# Shaping a minibinder around a target tryptophan

A helical tryptophan near the C terminus was the landmark of this site on the target, a bacterial DUF4417 domain-containing protein. A 72-residue minibinder surrounded it with side chains from one helix and two strands.

Target sequence: MMKDKHSGIDTTQNAVLLSKKDQEKQSFFRWDILENAEIVGSHHHPKLKAITEIPNVKRLVTLNNAPYEKNPEECGLCFYTKDPVIERIWNNRNKYIKLIQRFPLVIGLDYSILCNMYYPQQDYNCWRNYVMTYWLQQIHPTVVPNAGYGGIETLPWTLDGMPTDSWLAVTSQGCFSDYVLKHAFLNGLHELVRQKHPRGIIVYGLFPEEWKDKFPVPIIVYKSYAQDKWGGS

Starting binder: SLKDVAQNVAIDVIEENTESDDPNVTVEVSGIITDEDDGGKTAPFKVTFTKTPDSIEVELEYGDFRKKKKLA

Predicted structure:
């Protein structure tokens, strides 16, 4: 595994010291994040650490709202927002360490993996989700992986670095206004639970209470930003 | 229920448009909603999202039902 990573890097480097130019190259490609990672699967994802216990939090806050949260100690931080907002972490992660550490719970990255994207875009976004979630786990003790999947056909590779026997997170955003998307979400969740045997599932967004009986694991549901703002029906 | 499906459309419209960089957004989504889990019942619907520099408003109409909410 590590041998394959080094074969993709400038082979003139010594294991003892890296030049400044070589350090800049490692940083640009985010290879420095992965230095000690176990790389798994055919898509070369860093294996994520299992999270067996989570704190009780009142709500999840997206990255763009996190700086304005007055009670971060009662919240979880999530990345269930637009890709340009998530890109802030990719481009300048160290700026956000103190902000991220204000939250007792963090959910992994959620770059889009849409069924209608070009495959290389899906693959790259999934890889970036893994890389940066792995990084989050190095700077925060409680980072629940986000099990982002496109259609059913993406599951063989989108889940390959997800831990078993762990808390995992998913979002139902965009899935409940369309019958096909709603049932694709449900079917994907059944497959996730079948493959990974999670300790429990965090859901950001809509989730019918009666659906909880369909699963052999605890399911904790948090309202999305849009639900909260629209709410009070 | 049709009410739940219609409100889920409104939630999706809010999600898609609230974080737009454009200070002025007007989006109208209309058509027929279907509740496939409740006998395939249908109703006409309309969701209007209006963002200005000073406010965000959303209005949902389906059948005779109306709901209008100021988000900001």
């Amino acid at each position: 595994m590590m041998k394959d990573k080094h074969s993709g890097i400038d082979t003139t480097q010594n294991a003892v010291l890296l030049s400044k130019k070589d350090q800049e190259k490692q940083s640009f490609f985010r290879w420095d994040i992965l230095e000690n990672a176990e790389i798994v699967g055919s898509h070369h994802h860093p294996k994520l650490k299992a999270i067996t216990e989570i704190p009780n939090v009142k709500r999840l806050v997206t990255l763009n709202n996190a700086p304005y949260e007055k009670n971060p100690e009662e919240c979880g931080l999530c990345f269930y927002t637009k890709d340009p907002v998530i890109e802030r972490i990719w481009n300048n992660r160290n700026k956000y360490i103190k902000l991220i550490q204000r939250f007792p719970l963090v959910i992994g990255l959620d770059y889009s993996i849409l069924c209608n994207m070009y495959y290389p875009q899906q693959d790259y976004n999934c890889w970036r989700n893994y890389v940066m979630t792995y990084w989050l786990q190095q700077i925060h003790p409680t980072v629940v992986p986000n099990a982002g999947y496109g259609g059913i056909e993406t599951l063989p590779w989108t889940l390959d670095g997800m831990p078993t026997d762990s808390w995992l997170a998913v979002t139902s955003q965009g899935c409940f206004s369309d019958y096909v998307l709603k049932h694709a979400f449900l079917n994907g969740l059944h497959e996730l639970v079948r493959q990974k045997h999670p300790r429990g599932i965090i859901v950001y967004g809509l989730f019918p209470e009666e659906w909880k009986d369909k699963f052999p694991v605890p399911i904790i549901v948090y309202k999305s930003y849009a639900q909260d703002k629209w709410g009070g029906s | 229920s049709l009410k739940d499906v219609a409100q889920n459309v409104a939630i999706d419209v809010i999600e898609e448009n609230t974080e737009s960089d454009d200070p002025n957004v007007t989006v109208e989504v209309s058509g027929i909603i279907t509740d496939e889990d409740d006998g395939g019942k249908t109703a006409p619907f309309k969701v209007t999202f209006t963002k200005t520099p000073d406010s965000i408003e959303v209005e949902l109409e389906y059948g005779d039902f109306r709901k209008k909410k100021k988000l900001a």

Binding was never measured, and all structures and outcomes here came from a structure prediction model.

Besides contacting that tryptophan, Trp230, the binder's first helix reached target Phe176, Ser177 and Leu206, while its loops met target Asn64 and Tyr179. Each variant carried substitutions in the binder and was compared with the reference, the best design up to that point.

## Asn8Glu, Thr18Glu and Asp37Glu

Together, Asn8Glu, Thr18Glu and Asp37Glu made the modelled interaction much weaker. Binder Asn8 had hydrogen-bonded to the backbone of target Phe176, Thr18 had grazed target Tyr225, and Asp37 had paired with target Lys182. The variant could not be placed reliably, and no single substitution could be blamed.

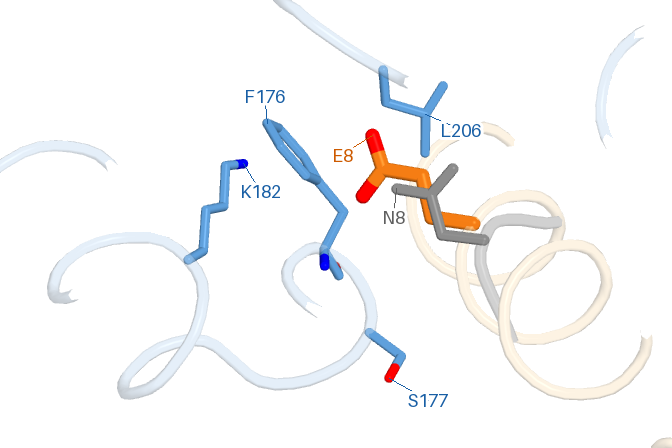
Asn8Glu near target Phe176, Ser177, Lys182 and Leu206, with the old side chain gray, the new one orange and target residues blue. Throughout, dashed lines are the polar contacts of just the one model drawn; only those that persist from model to model count as bonds in the text.

## Asn8Tyr

Asn8Tyr was expected to enhance affinity and became the reference. This helix position lost its hydrogen bond but still lay against target Phe176, Ser177 and Leu206. An aromatic ring probably covered this largely nonpolar patch better than a small amide.

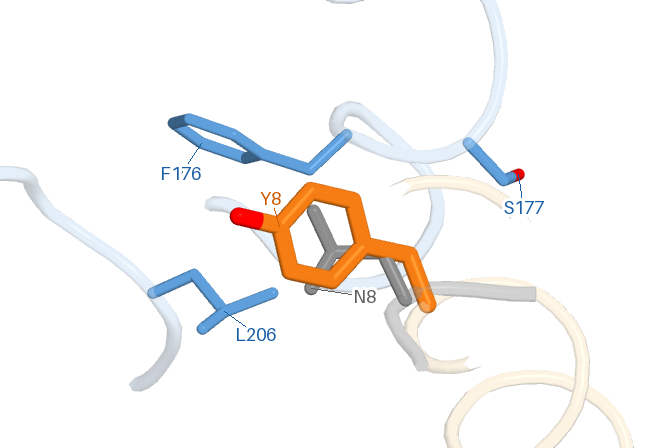
Asn8Tyr beside target Phe176, Ser177 and Leu206.

## Glu19Asp

With Glu19Asp, the modelled interaction became far weaker. The binder's loop glutamate had hydrogen-bonded to target Asn64 and Thr81, whereas the variant had no dependable binding mode. Aspartate kept the charge but was one methylene shorter, perhaps leaving the loop without a side chain able to make those bonds.

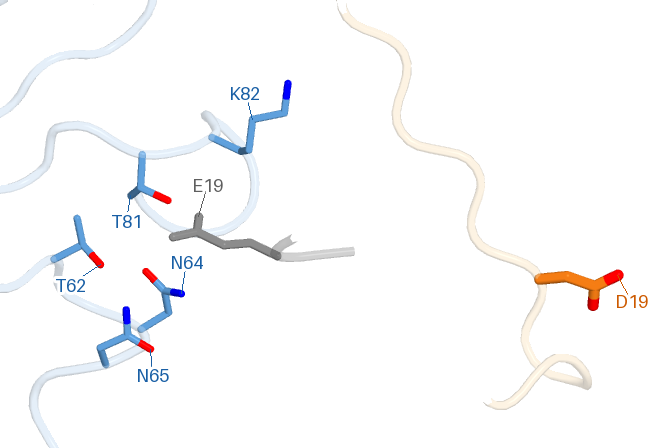
Glu19Asp overlaid on the reference pose, near target Asn64, Thr81 and Lys82.

## Thr48Ile

Thr48Ile was expected to reduce affinity sharply. This position on the binder's second strand had made no consistent contact with the target, yet the variant's placement became uncertain. The contacts did not explain the result.

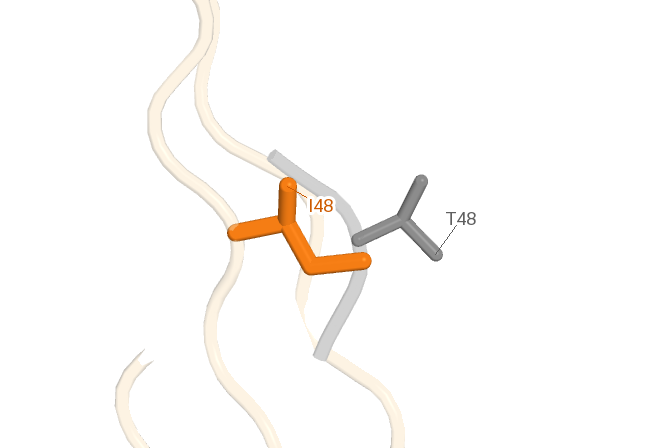
Thr48Ile overlaid on the reference pose, with no target residue close enough to draw.

## Glu36Asp, Asp37Pro and Lys69Thr

Combining Glu36Asp, Asp37Pro and Lys69Thr greatly weakened the modelled interaction. Both acidic loop residues had rested against target Tyr179, and binder Lys69 against target Trp230. No convincing complex emerged. Proline may have distorted the loop, or the shorter side chains may have lost packing.

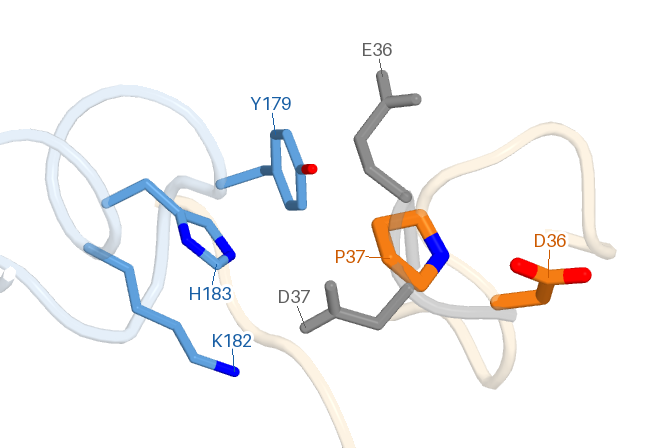
Asp37Pro and Glu36Asp overlaid on the reference pose, near target Tyr179, Lys182 and His183.

## Ala10Val, Ile11Phe and Asp12Tyr

A large reduction in affinity was predicted for Ala10Val, Ile11Phe and Asp12Tyr together. In the binder helix, Val10 and Phe11 kept the old contacts, and Phe11 also reached target Leu206, but Tyr12 lost the hydrogen bond to target Ser177. Binder Gln7 and Ile14 lost their hydrogen bond and packing, respectively, with target Trp230, suggesting that the added bulk disturbed the helix's fit.

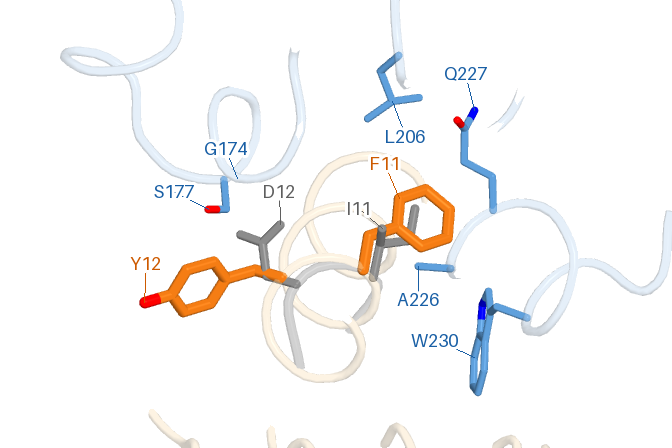
Ile11Phe and Asp12Tyr among target Ser177, Leu206, Ala226, Gln227 and Trp230.

## Glu36Trp

Glu36Trp weakened the modelled interaction. The new ring lay against target Tyr179, as glutamate had, while binder Asp37 lost its contact with that tyrosine. The bulky indole may have fitted the loop poorly, and it gained no new partner.

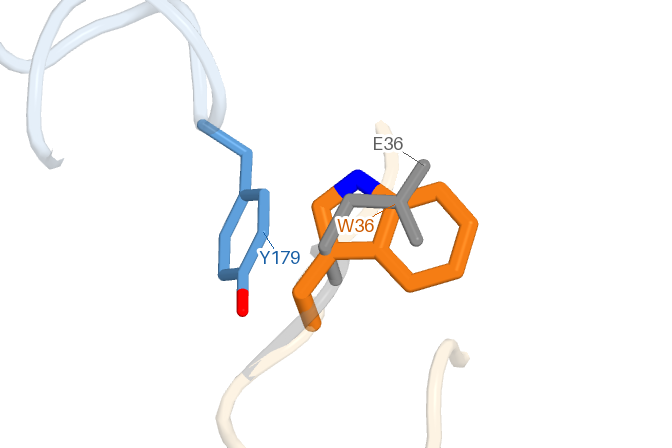
Glu36Trp beside target Tyr179.

## Val58Leu

Affinity was expected to fall steeply with Val58Leu. From the binder's third strand, valine had pressed against target Trp230; with leucine, the model found no reliable arrangement. The space beside the indole may have been too tight for a longer, differently branched side chain.

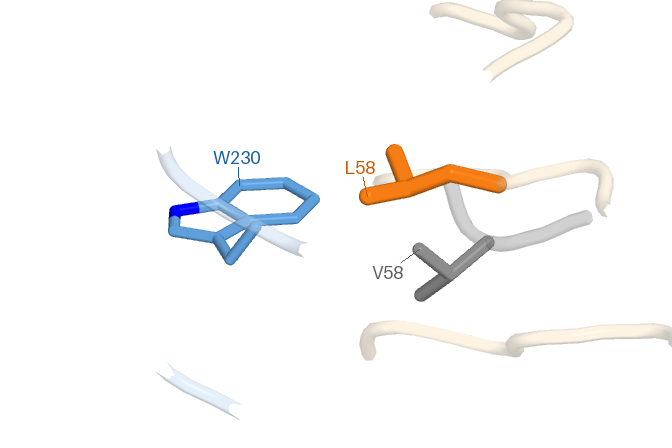
Val58Leu overlaid on the reference pose, beside target Trp230.

## Asp37Glu

Asp37Glu alone left the modelled interaction essentially unchanged and was not kept. Glutamate preserved the packing against target Tyr179 and the salt bridge to target Lys182. It added a hydrogen bond to target His183, whose benefit may have been offset by the cost of ordering a more flexible side chain.

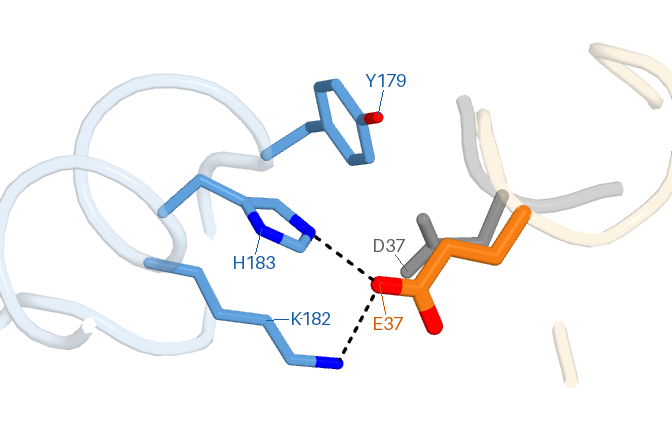
Asp37Glu with target Tyr179, Lys182 and His183.

## Ala10Gly

The modelled interaction grew much weaker with Ala10Gly. Alanine's methyl group had touched target Trp230, and without it the binder's position was unresolved. Both lost packing and glycine's tendency to destabilize helices could have contributed.

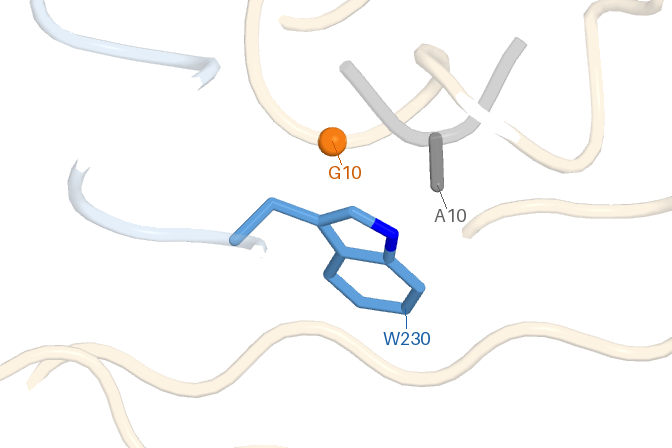
Ala10Gly overlaid on the reference pose, beside target Trp230.

## Gln7Met

Gln7Met was expected to reduce affinity. Glutamine had hydrogen-bonded from the helix to target Trp230, which methionine only brushed. Binder Ile11 also traded contact with target Ala226 for Leu206. Since glutamine and methionine are similar in size, the polar amide probably mattered.

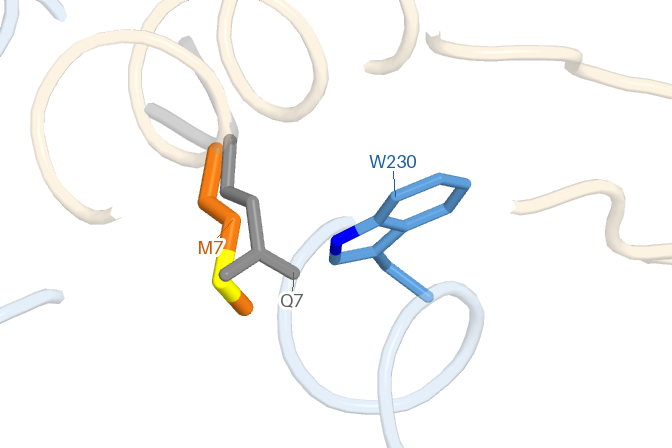
Gln7Met beside target Trp230.

## Ile11Ala

Ile11Ala severely weakened the modelled interaction. Isoleucine had nestled among target Ala226, Gln227 and Trp230, and the alanine variant could not be positioned with confidence. Trimming the side chain probably removed central hydrophobic packing.

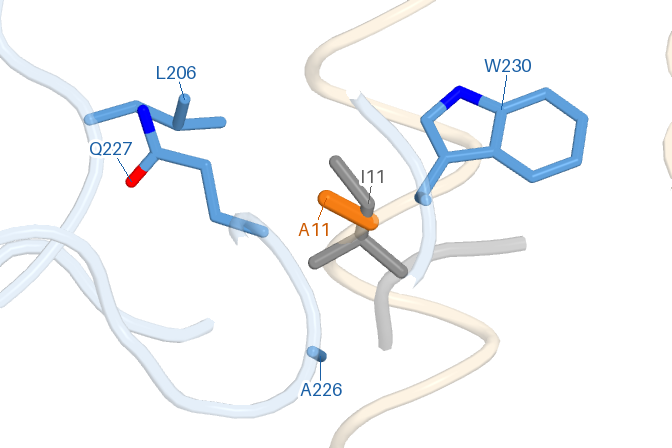
Ile11Ala overlaid on the reference pose, near target Leu206, Ala226, Gln227 and Trp230.

## Tyr8Met, Asp12Leu and Ile14Asn

Tyr8Met, Asp12Leu and Ile14Asn were jointly expected to reduce affinity greatly. The binder helix gave up its ring beside target Phe176, its hydrogen-bonding group for target Ser177, and a hydrophobic side chain against target Ala226 and Trp230. No trustworthy pose remained, and any of these losses could have been responsible.

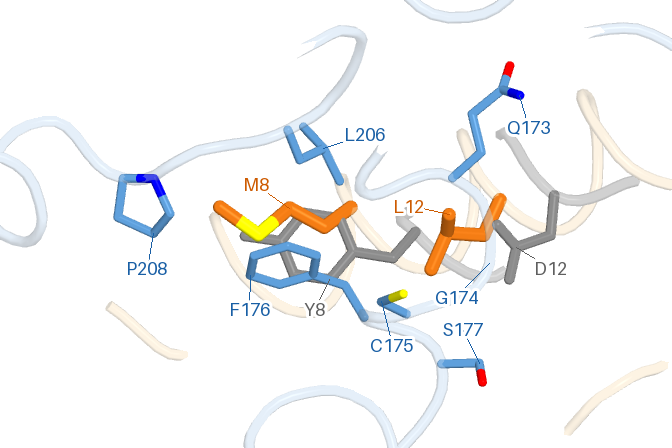
Tyr8Met and Asp12Leu near target Gln173, Phe176, Ser177 and Leu206.

## Leu71Phe

Leu71Phe strengthened the modelled interaction and joined Asn8Tyr in the reference. On the binder's fourth strand, phenylalanine lay against target Lys229, just as leucine had. No new partner explained the gain, though a flat ring may have covered the lysine's aliphatic stem better.

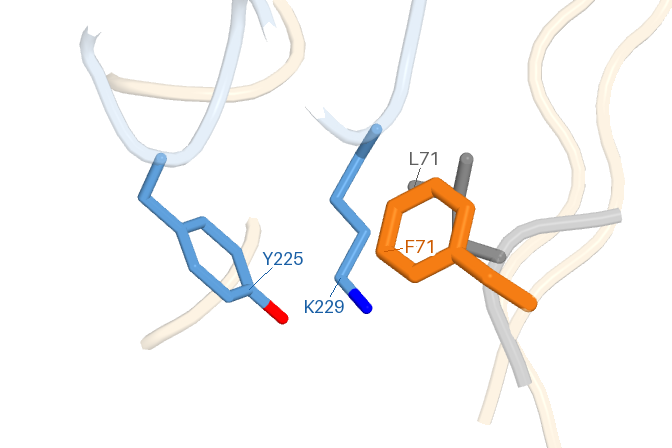
Leu71Phe near target Tyr225 and Lys229.

## Glu19Tyr, Glu36Leu and Val58Ala

With Glu19Tyr, Glu36Leu and Val58Ala, the modelled interaction became far weaker. Binder Glu19 had bonded to target Asn64 and Thr81, Glu36 had touched target Tyr179, and Val58 had flanked target Trp230. With separate regions altered and no credible complex predicted, the cause stayed open.

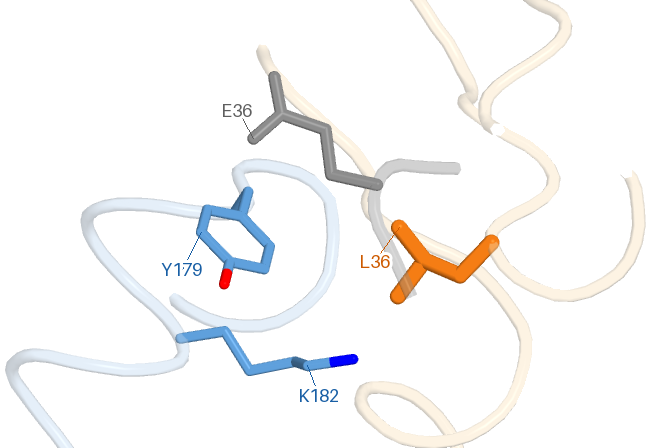
Glu36Leu overlaid on the reference pose, near target Tyr179 and Lys182.

## Asp37Ser

Predicted affinity stayed about the same with Asp37Ser, which was not carried forward. Serine kept neither the packing against target Tyr179 nor the salt bridge to target Lys182. Those contacts apparently added little, as can happen where water competes for charged groups.

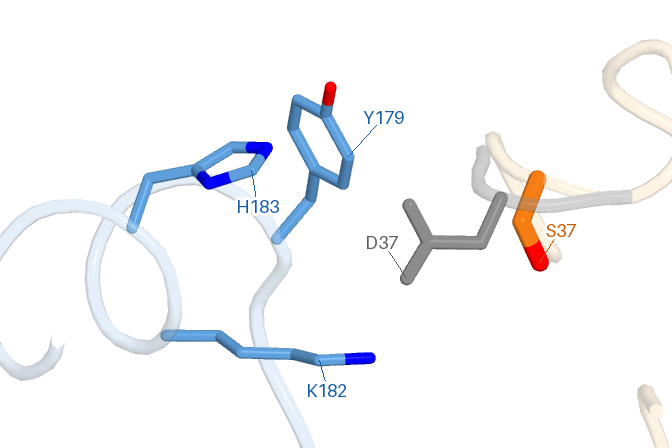
Asp37Ser near target Tyr179, Lys182 and His183.

## Thr18Glu, Glu19Ser and Phe45Tyr

The combination of Thr18Glu, Glu19Ser and Phe45Tyr was expected to enhance affinity and became the reference. Binder Glu18 kept threonine's contact with target Tyr225 and gained a hydrogen bond to target Asn64. Binder Ser19 lost glutamate's hydrogen bonds but touched target Asn64, while position 45, on the second strand, still made no lasting contact. Elsewhere, binder Asp21 gained a salt bridge to target Arg88, and binder Phe71 reached target Tyr225.

Glu18 may have taken over anchoring the loop, which would explain why a short residue at 19 was now tolerated. None of these substitutions was tested alone, so the credit belonged to the set.

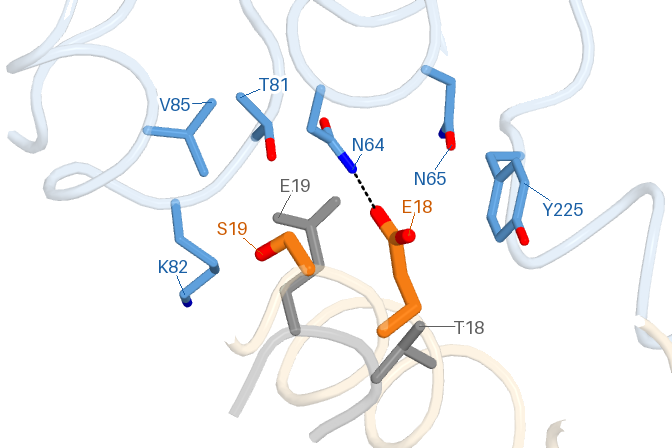
Glu19Ser and Thr18Glu near target Asn64, Thr81, Lys82 and Tyr225.

## What the target wanted from a binder

The last variant was the best overall, with a modelled interaction far stronger than the starting design's and a confidently predicted interface. It carried Asn8Tyr, Thr18Glu, Glu19Ser, Phe45Tyr and Leu71Phe.

Final binder: SLKDVAQYVAIDVIEENESSDDPNVTVEVSGIITDEDDGGKTAPYKVTFTKTPDSIEVELEYGDFRKKKKFA

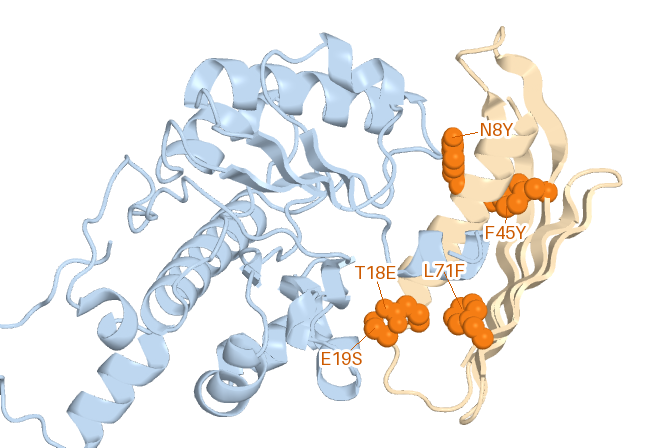
The final complex, with the target pale blue, the binder pale orange and side chains that differ from the start as orange spheres.

The predictions favored a close-fitting pocket around target Trp230. The binder supplied a hydrogen-bonding amide at Gln7, a small methyl at Ala10, and branched hydrophobic side chains at Ile11 and Val58. Binder Ile14, Leu60, Lys67 and Lys69 completed the pocket, though none was varied alone.

Around it, they favored aromatic rings at binder position 8, against target Phe176 and Leu206, and at 71, against target Tyr225 and Lys229. They also appeared to favor a glutamate at 18 or 19 that could reach target Asn64. Binder Asp12, bonded to target Ser177, was replaced only in combinations that fared poorly, whereas position 37 accepted glutamate or serine.

The predictions argued against shrinking binder positions 10 or 11, lengthening 58, removing the amide at 7, placing tryptophan at 36, or shortening Glu19 without another loop anchor. They also disfavored Thr48Ile, so even a position without a steady target contact could not be assumed free to change.